# Shaping a Minibinder Against a DUF2384 Protein

A leucine stood out on the helical surface of the target, a DUF2384 domain-containing protein from Parashewanella spongiae. It offered a nonpolar foothold in a site bordered by charged side chains, and a 65-residue minibinder was modelled against it.

Target sequence, possibly one domain of the protein: MNLPEANNNESIVGFKAAIKLLSSWDCEEKQIKNILNLDELSFKKFKMSPENALLNNEQLLRVSYLLNIHSALRTVFENPDNVVGFMSMKNNNEFFNGHAPIEILETGKLEDFKNVVDQIDRLILV

Starting binder: MSEEERALEAFLGFVRLAVRASGLDPDEVEERVRRRLRSSSDRSPAERFDDLTIDEMLERVREVV

Predicted structure:
């Protein structure tokens, strides 16, 4: 029994990756906490000591969806500034109904994350 | 754990995470990637993983998945 638990790596790398990704979308800390479903105490603790980050299965899935969203948008947008623009701009598409995609993620449940991925996938199929 | 082993574990953790929402089995994917890296003398996908941007991290996953 000499190696660290391999199952902790997803939480550690997942928290770090989520911070990198959401910061690249110009998200504020309040938005990041809401998108990841993290309370203030956990968020501060994980930021101070990322090696102690522990995400539950829902939170890990939220991160996985965020990665999929970013990857999909980068197939359409060669300039990463357009990813930020897409996520932050109000969208009159029937699903987004005048809200920016980032707003849906901030208040959404796991199903909303999947639906945002699905909507973006539809866009890149055109 | 050496720096190289730490970087590999971080990379594999990211690979598992990247495929989690796709319905693939993360354990099977990780095992395939480990096997692929062992059979190759090239460990560059995991190299300096913590220093990468998100786009670079995703590019590294695409190379092995």

That leucine, target Leu67, met Phe14 and Leu17 from helix 1 of the binder. A binder loop ran past target Lys20, and helix 3 reached target His70, Ser71 and Arg74.

All structures and effects on binding described here were computed, not measured. Each variant made one substitution in the incumbent, the best design up to that point.

## Leu52 to Ala

Predicted affinity fell sharply when Leu52 in the binder's loop became Ala. The leucine had made a backbone hydrogen bond with target Lys20, whereas the variant could not be placed on the target with confidence. Alanine retains the backbone groups, so the larger side chain may have been needed to hold the loop in shape. The starting design remained the incumbent.

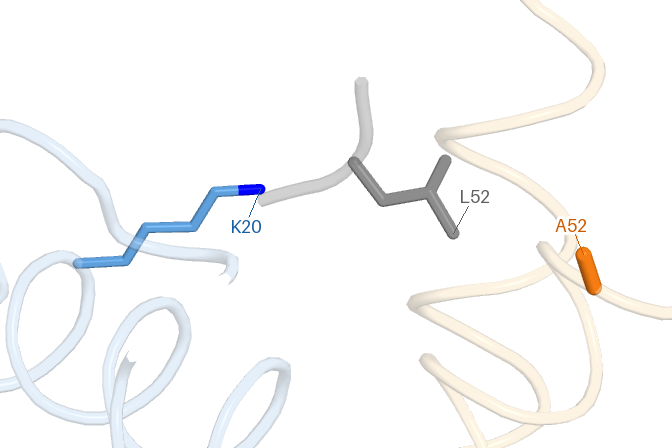
Leu52 to Ala near target Lys20, with the variant laid onto the earlier pose, the old side chain in gray, the new one in orange and the target in blue. Only one of the repeated predictions is pictured each time, with dashes for its possible hydrogen bonds; the text follows the consensus of the predictions, so the two can differ.

## Leu17 to Phe

Changing Leu17 to Phe in helix 1 made the modelled interaction much weaker. Leucine had rested against target Leu60, Val63 and Leu67. The ring gave up Leu67 and reached target Glu10, Val13 and Gly14, while binder Arg16 lost its salt bridge to Glu10 and binder Ala21 its backbone hydrogen bond with target Ser64. The extra bulk probably displaced neighbouring parts of the helix, and leucine was kept.

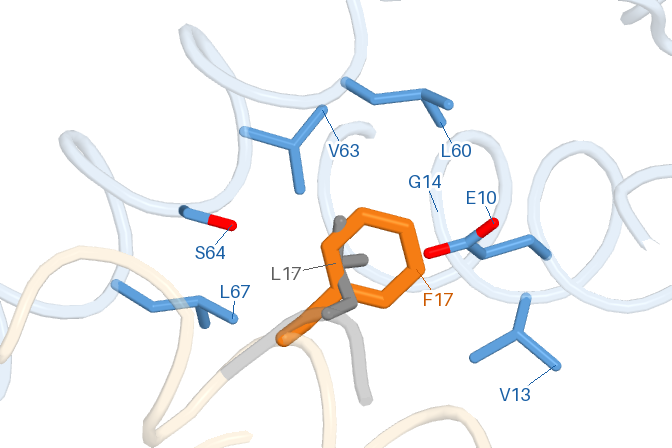
Leu17 to Phe among target Glu10, Val13, Gly14, Leu60, Val63, Ser64 and Leu67.

## Ala21 to Leu

Ala21 to Leu, farther along helix 1, left computed binding about level. Both residues touched target Ser64 and Tyr65, but leucine added target Leu61 and lacked the backbone hydrogen bond with Ser64. Binder Arg20 also lost its salt bridge to target Glu10. New packing may simply have offset lost polar contacts, and the substitution was not retained.

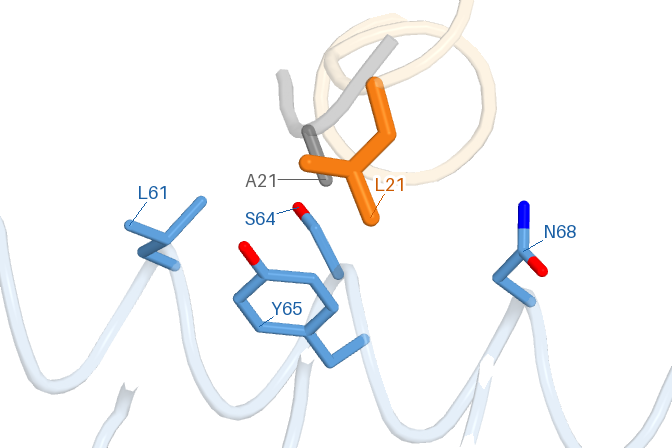
Ala21 to Leu beside target Leu61, Ser64, Tyr65 and Asn68.

## Ala18 to Phe

With Ala18 changed to Phe in helix 1, predicted affinity rose. Alanine had only grazed target Ser64, Leu67 and Asn68. Phenylalanine lay against target Leu67, Asn68 and Ser71 and made backbone hydrogen bonds with Ser64 and Asn68. Next door, binder Leu17 shifted from target Val63 and Leu67 to Val13 and Gly14.

The ring apparently filled space that a methyl group had left open, whereas position 17 had already been well occupied by leucine. This variant became the incumbent.

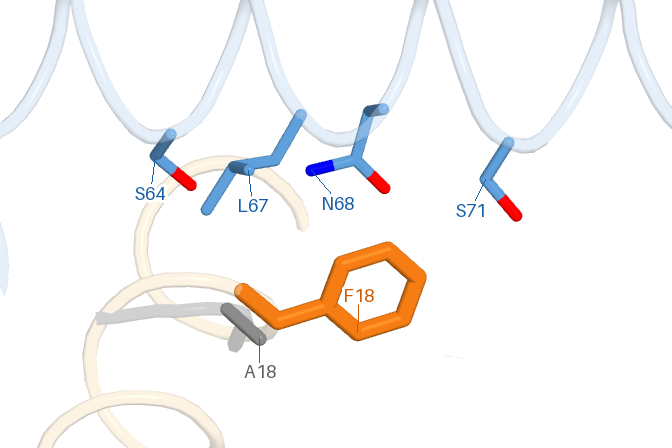
Ala18 to Phe with target Ser64, Leu67, Asn68 and Ser71.

## Asp27 to Arg

Computed binding went down after Asp27 in helix 2 was replaced by Arg. Neither residue had a lasting contact with the target, although binder Arg16 stopped packing against target Glu10. The contacts do not readily explain the result, though reversing a charge might have disturbed the binder's own electrostatics. Aspartate stayed.

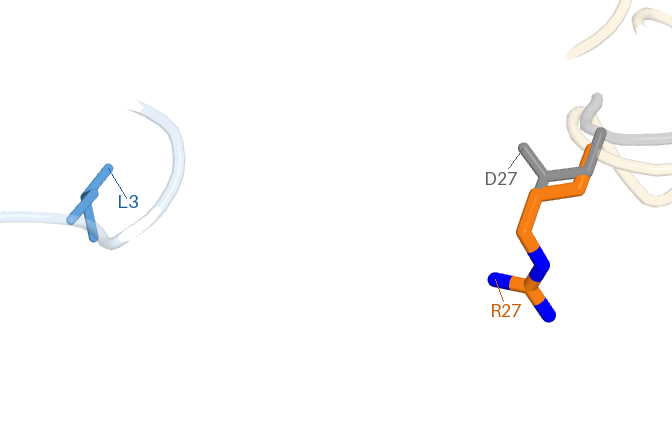
Asp27 to Arg, shown with target Leu3.

## Glu59 to Asp

Shortening Glu59 to Asp in helix 3 was expected to hurt binding. Glutamate had no consistent partner on the target, while aspartate formed a salt bridge with target Arg74. Elsewhere, binder Phe14 lost target Ala17, and binder Leu17 returned to its earlier partners. An exposed ion pair competes with water and often yields little, so this one may not have paid for the rearrangement. The incumbent stood.

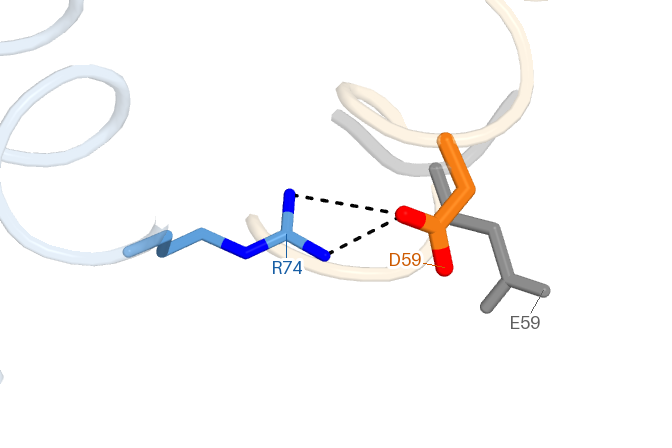
Glu59 to Asp next to target Arg74.

## Glu9 to Pro

The modelled interaction got weaker with Glu9 to Pro in helix 1. Glutamate had made a backbone hydrogen bond with target Asn9, which proline merely brushed, and binder Arg20 lost contact with target Leu61. Proline lacks an amide hydrogen and tends to distort helices, so both the missing bond and local strain were plausible costs. The variant was dropped.

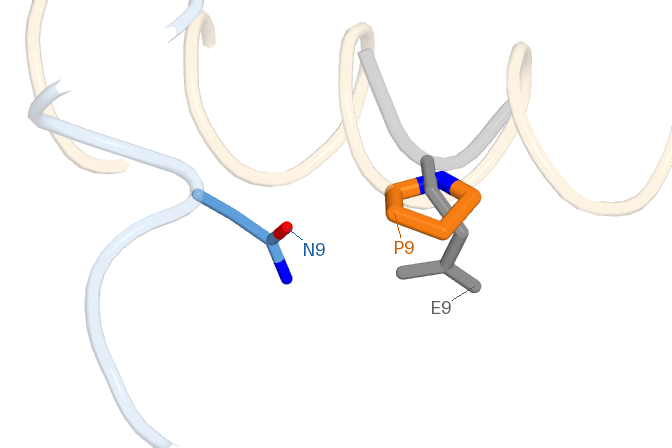
Binder Glu9 to Pro near target Asn9.

## Asp50 to Leu

Replacing Asp50 with Leu in the loop made little difference to predicted affinity. In the incumbent, aspartate lay against target Lys16, formed a salt bridge with it and shared a backbone hydrogen bond with target Lys20. Leucine kept only a glancing contact with Lys20. Those polar interactions may have been worth little, or changes such as binder Leu58 meeting target His70 may have compensated. Asp50 was retained.

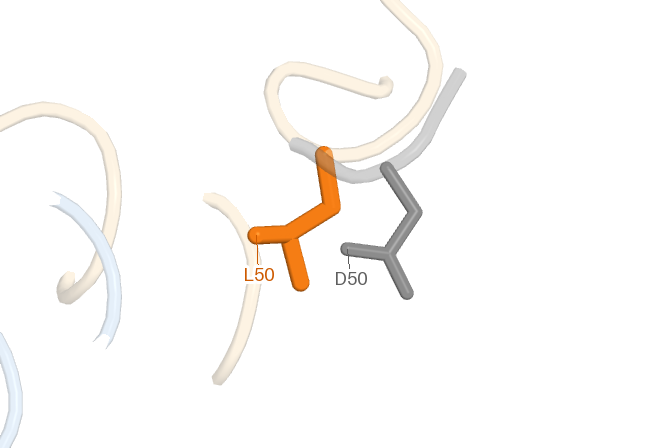
Asp50 to Leu, with the old binder laid onto the new pose and no target residue near enough to draw.

## Asp50 to Trp

Asp50 to Trp also left the modelled interaction about as strong as before. The indole exchanged aspartate's polar bonds for packing against target Val13 and Lys16, while binder Phe49 lost its contacts with target Val13, Lys16 and Ala17. One aromatic residue seemed to have taken over its neighbour's surface for no net gain, and the incumbent was unchanged.

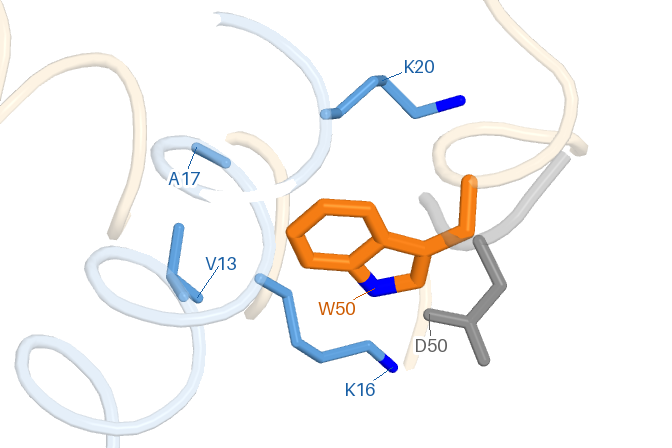
Asp50 to Trp with target Val13, Lys16, Ala17 and Lys20.

## Phe14 to Met

Computed binding held roughly steady when Phe14 in helix 1 became Met. Methionine preserved the contacts with target Ala17 and Leu67 and added target Val13, although binder Ile54 lost some packing. This patch appeared to accept a flexible nonpolar chain as readily as a ring. Phe14 remained in place.

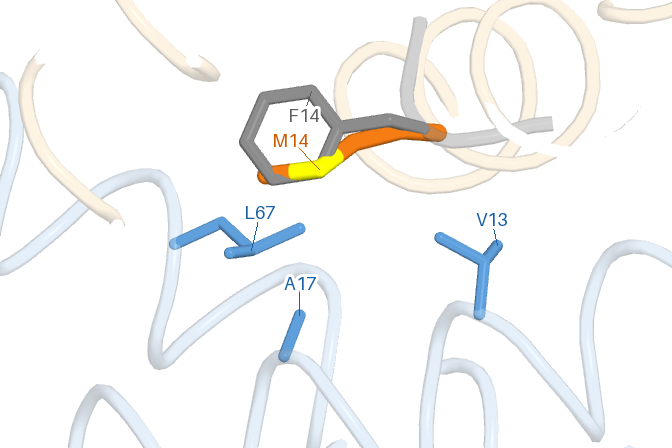
Phe14 to Met against target Val13, Ala17 and Leu67.

## Leu58 to Lys

Leu58 to Lys in helix 3 brought a large fall in predicted affinity. Either side chain touched target Ser71, but in the variant binder Phe49 lost target Val13, Lys16 and Ala17. The same losses had been tolerated with Trp50, though there the new ring covered some of that surface. Another possible cost was placing a positive charge in a partly buried spot near target Arg74. The substitution was discarded.

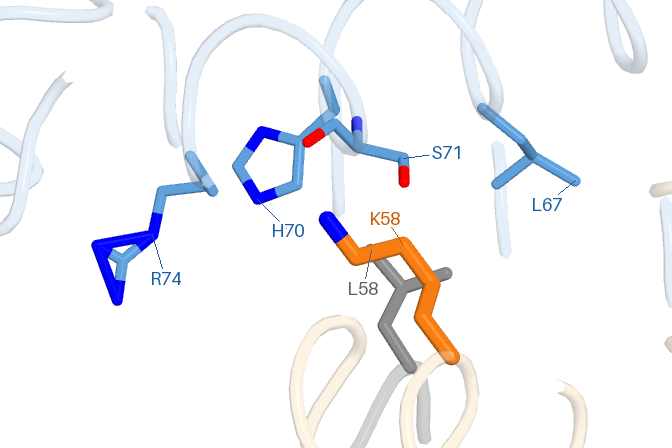
Leu58 to Lys near target Leu67, His70, Ser71 and Arg74.

## Met57 to Gln

The modelled interaction got stronger when Met57 in helix 3 became Gln. Methionine had made no persistent target contact, and glutamine only just reached target Lys20. Binder Leu58 gained packing against target His70, while several contacts disappeared, including the backbone hydrogen bond between binder Phe18 and target Ser64.

A polar amide may suit an interface edge near lysine better than methionine does, but the contacts gave no clear explanation. Gln57 joined Phe18 in the new incumbent.

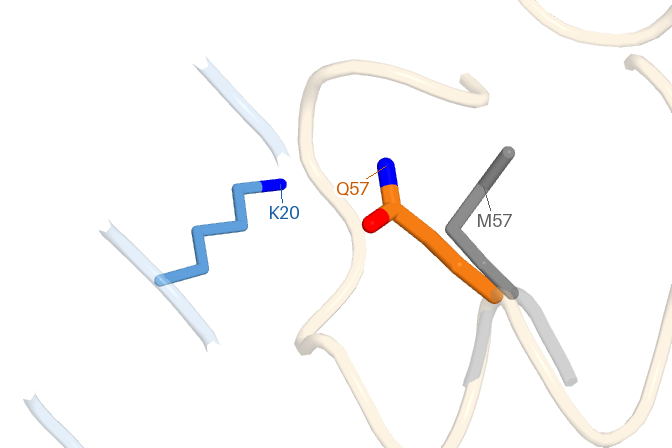
Met57 to Gln beside target Lys20.

## Leu58 to Val

Trimming Leu58 to Val was expected neither to help nor to hurt appreciably. Leucine now touched target Leu67, His70 and Ser71, of which valine kept only Ser71. Set beside the lysine variant, this suggested that nonpolar character mattered more here than reach. Leucine was carried forward.

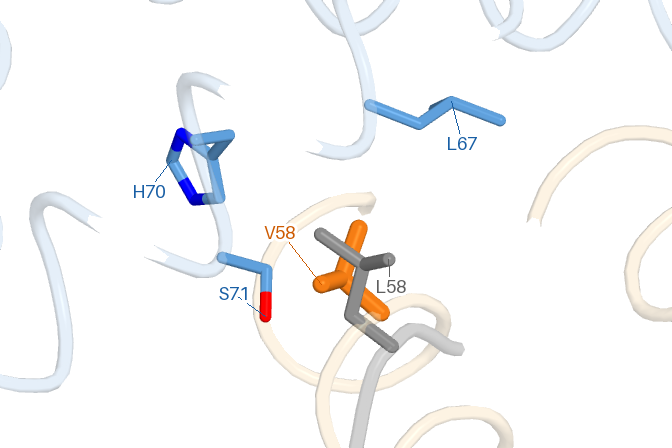
Leu58 to Val with target Leu67, His70 and Ser71.

## Asp50 to Glu

Predicted affinity was essentially unchanged by Asp50 to Glu. The longer acid preserved the salt bridge with target Lys16 and the backbone hydrogen bond with target Lys20. Acidic, aliphatic and aromatic residues had all fared alike at this loop position, pointing to a permissive site. The incumbent kept aspartate.

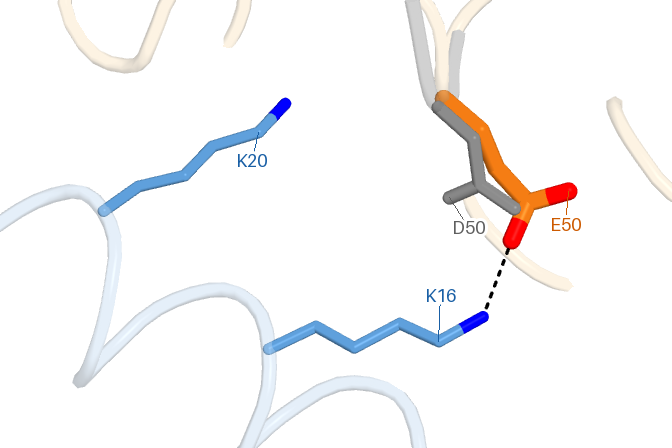
Asp50 to Glu alongside target Lys16 and Lys20.

## Thr53 to Ser

Exchanging Thr53 for Ser in the loop left computed binding much as it was. Neither residue engaged the target steadily. Serine keeps the hydroxyl and sheds a methyl group, which apparently mattered little here. The substitution was not adopted.

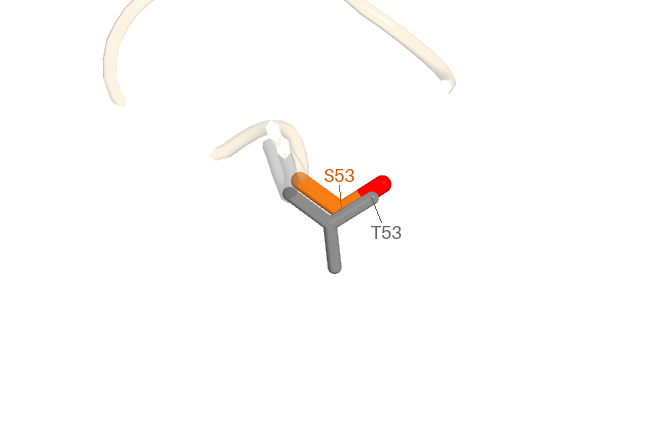
Thr53 to Ser, with no target residue close enough to be shown.

## Phe18 to Tyr

With Phe18 changed to Tyr, the modelled interaction stayed about the same. Tyrosine kept the backbone hydrogen bond with target Asn68 and the packing against Asn68 and Ser71. It added a hydrogen bond to target Ser71 but lost target Leu67, so a polar gain may have balanced a nonpolar loss. Phe18 stayed in the incumbent.

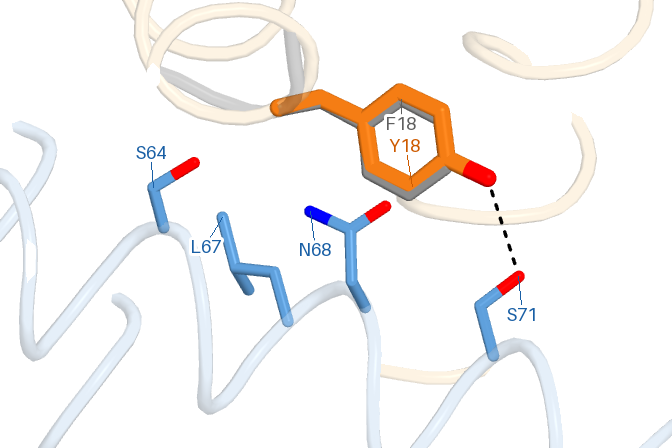
Phe18 to Tyr among target Ser64, Leu67, Asn68 and Ser71.

## Arg20 to Asn

Arg20 to Asn in helix 1 had no clear effect on predicted affinity. Arginine had formed a salt bridge with target Glu10 and lain across target Leu60 and Leu61, whereas asparagine scarcely reached Leu61 and Ser64. Binder Ala21 also lost its backbone hydrogen bond with target Ser64. The contacts do not explain this tolerance, although binder Arg16 still offered Glu10 a partner. Arginine was kept.

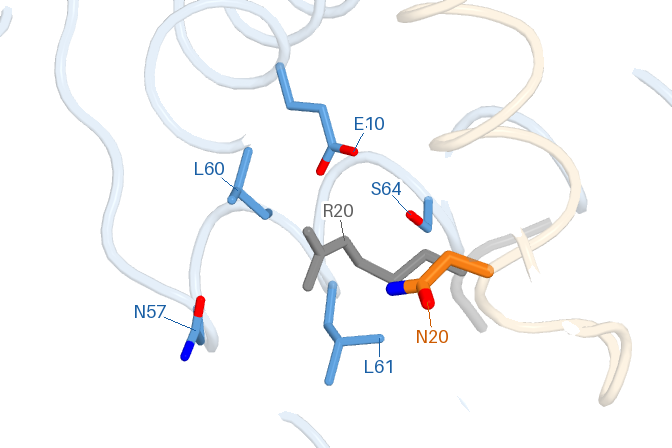
Arg20 to Asn near target Glu10, Asn57, Leu60, Leu61 and Ser64.

## The resulting design

The best design overall combined Ala18 to Phe with Met57 to Gln. Its predicted affinity was higher than that of the starting binder, and its interface was modelled with confidence.

Final binder: MSEEERALEAFLGFVRLFVRASGLDPDEVEERVRRRLRSSSDRSPAERFDDLTIDEQLERVREVV

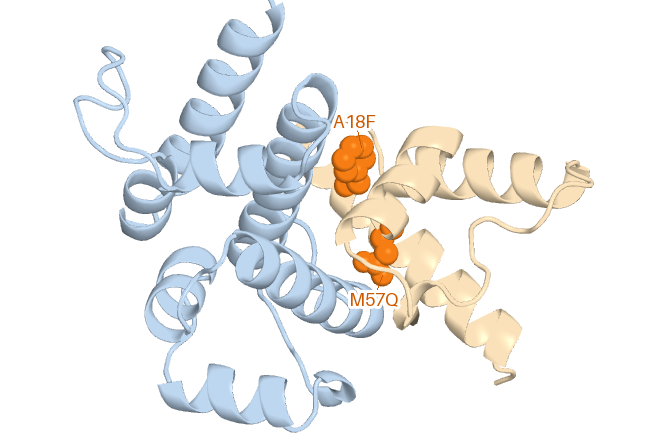
The whole final complex, with the target in pale blue, the binder in pale orange and the substituted Phe18 and Gln57 side chains as orange spheres.

## What this target wants from a binder

The predictions favored nonpolar coverage around target Leu67, with side chains sized to the available space. On binder helix 1, that meant Phe or Met at position 14, Leu at 17, and an aromatic Phe or Tyr at 18. On helix 3, they favored Leu or Val at 58 and Gln over Met at the peripheral position 57. Binder Ile54 covered target Ala17 and Leu21, though it was never varied.

Polar contacts bordered this core in the final model: binder Arg16 with target Glu10, binder Asp55 with target His70 and Arg74, and binder Arg62 with target Ser71. Their individual worth was untested, while the salt bridges from binder positions 20 and 50 could each be given up at little computed cost.

The largest predicted penalties came from Phe at binder position 17, Lys at 58 and Ala in place of Leu52. The predictions also argued against Pro at 9, Arg at 27 and Asp at 59. Overall, they favored filling open space beside the target's nonpolar patch while preserving the residues likely to hold the binder's helices and loop in shape.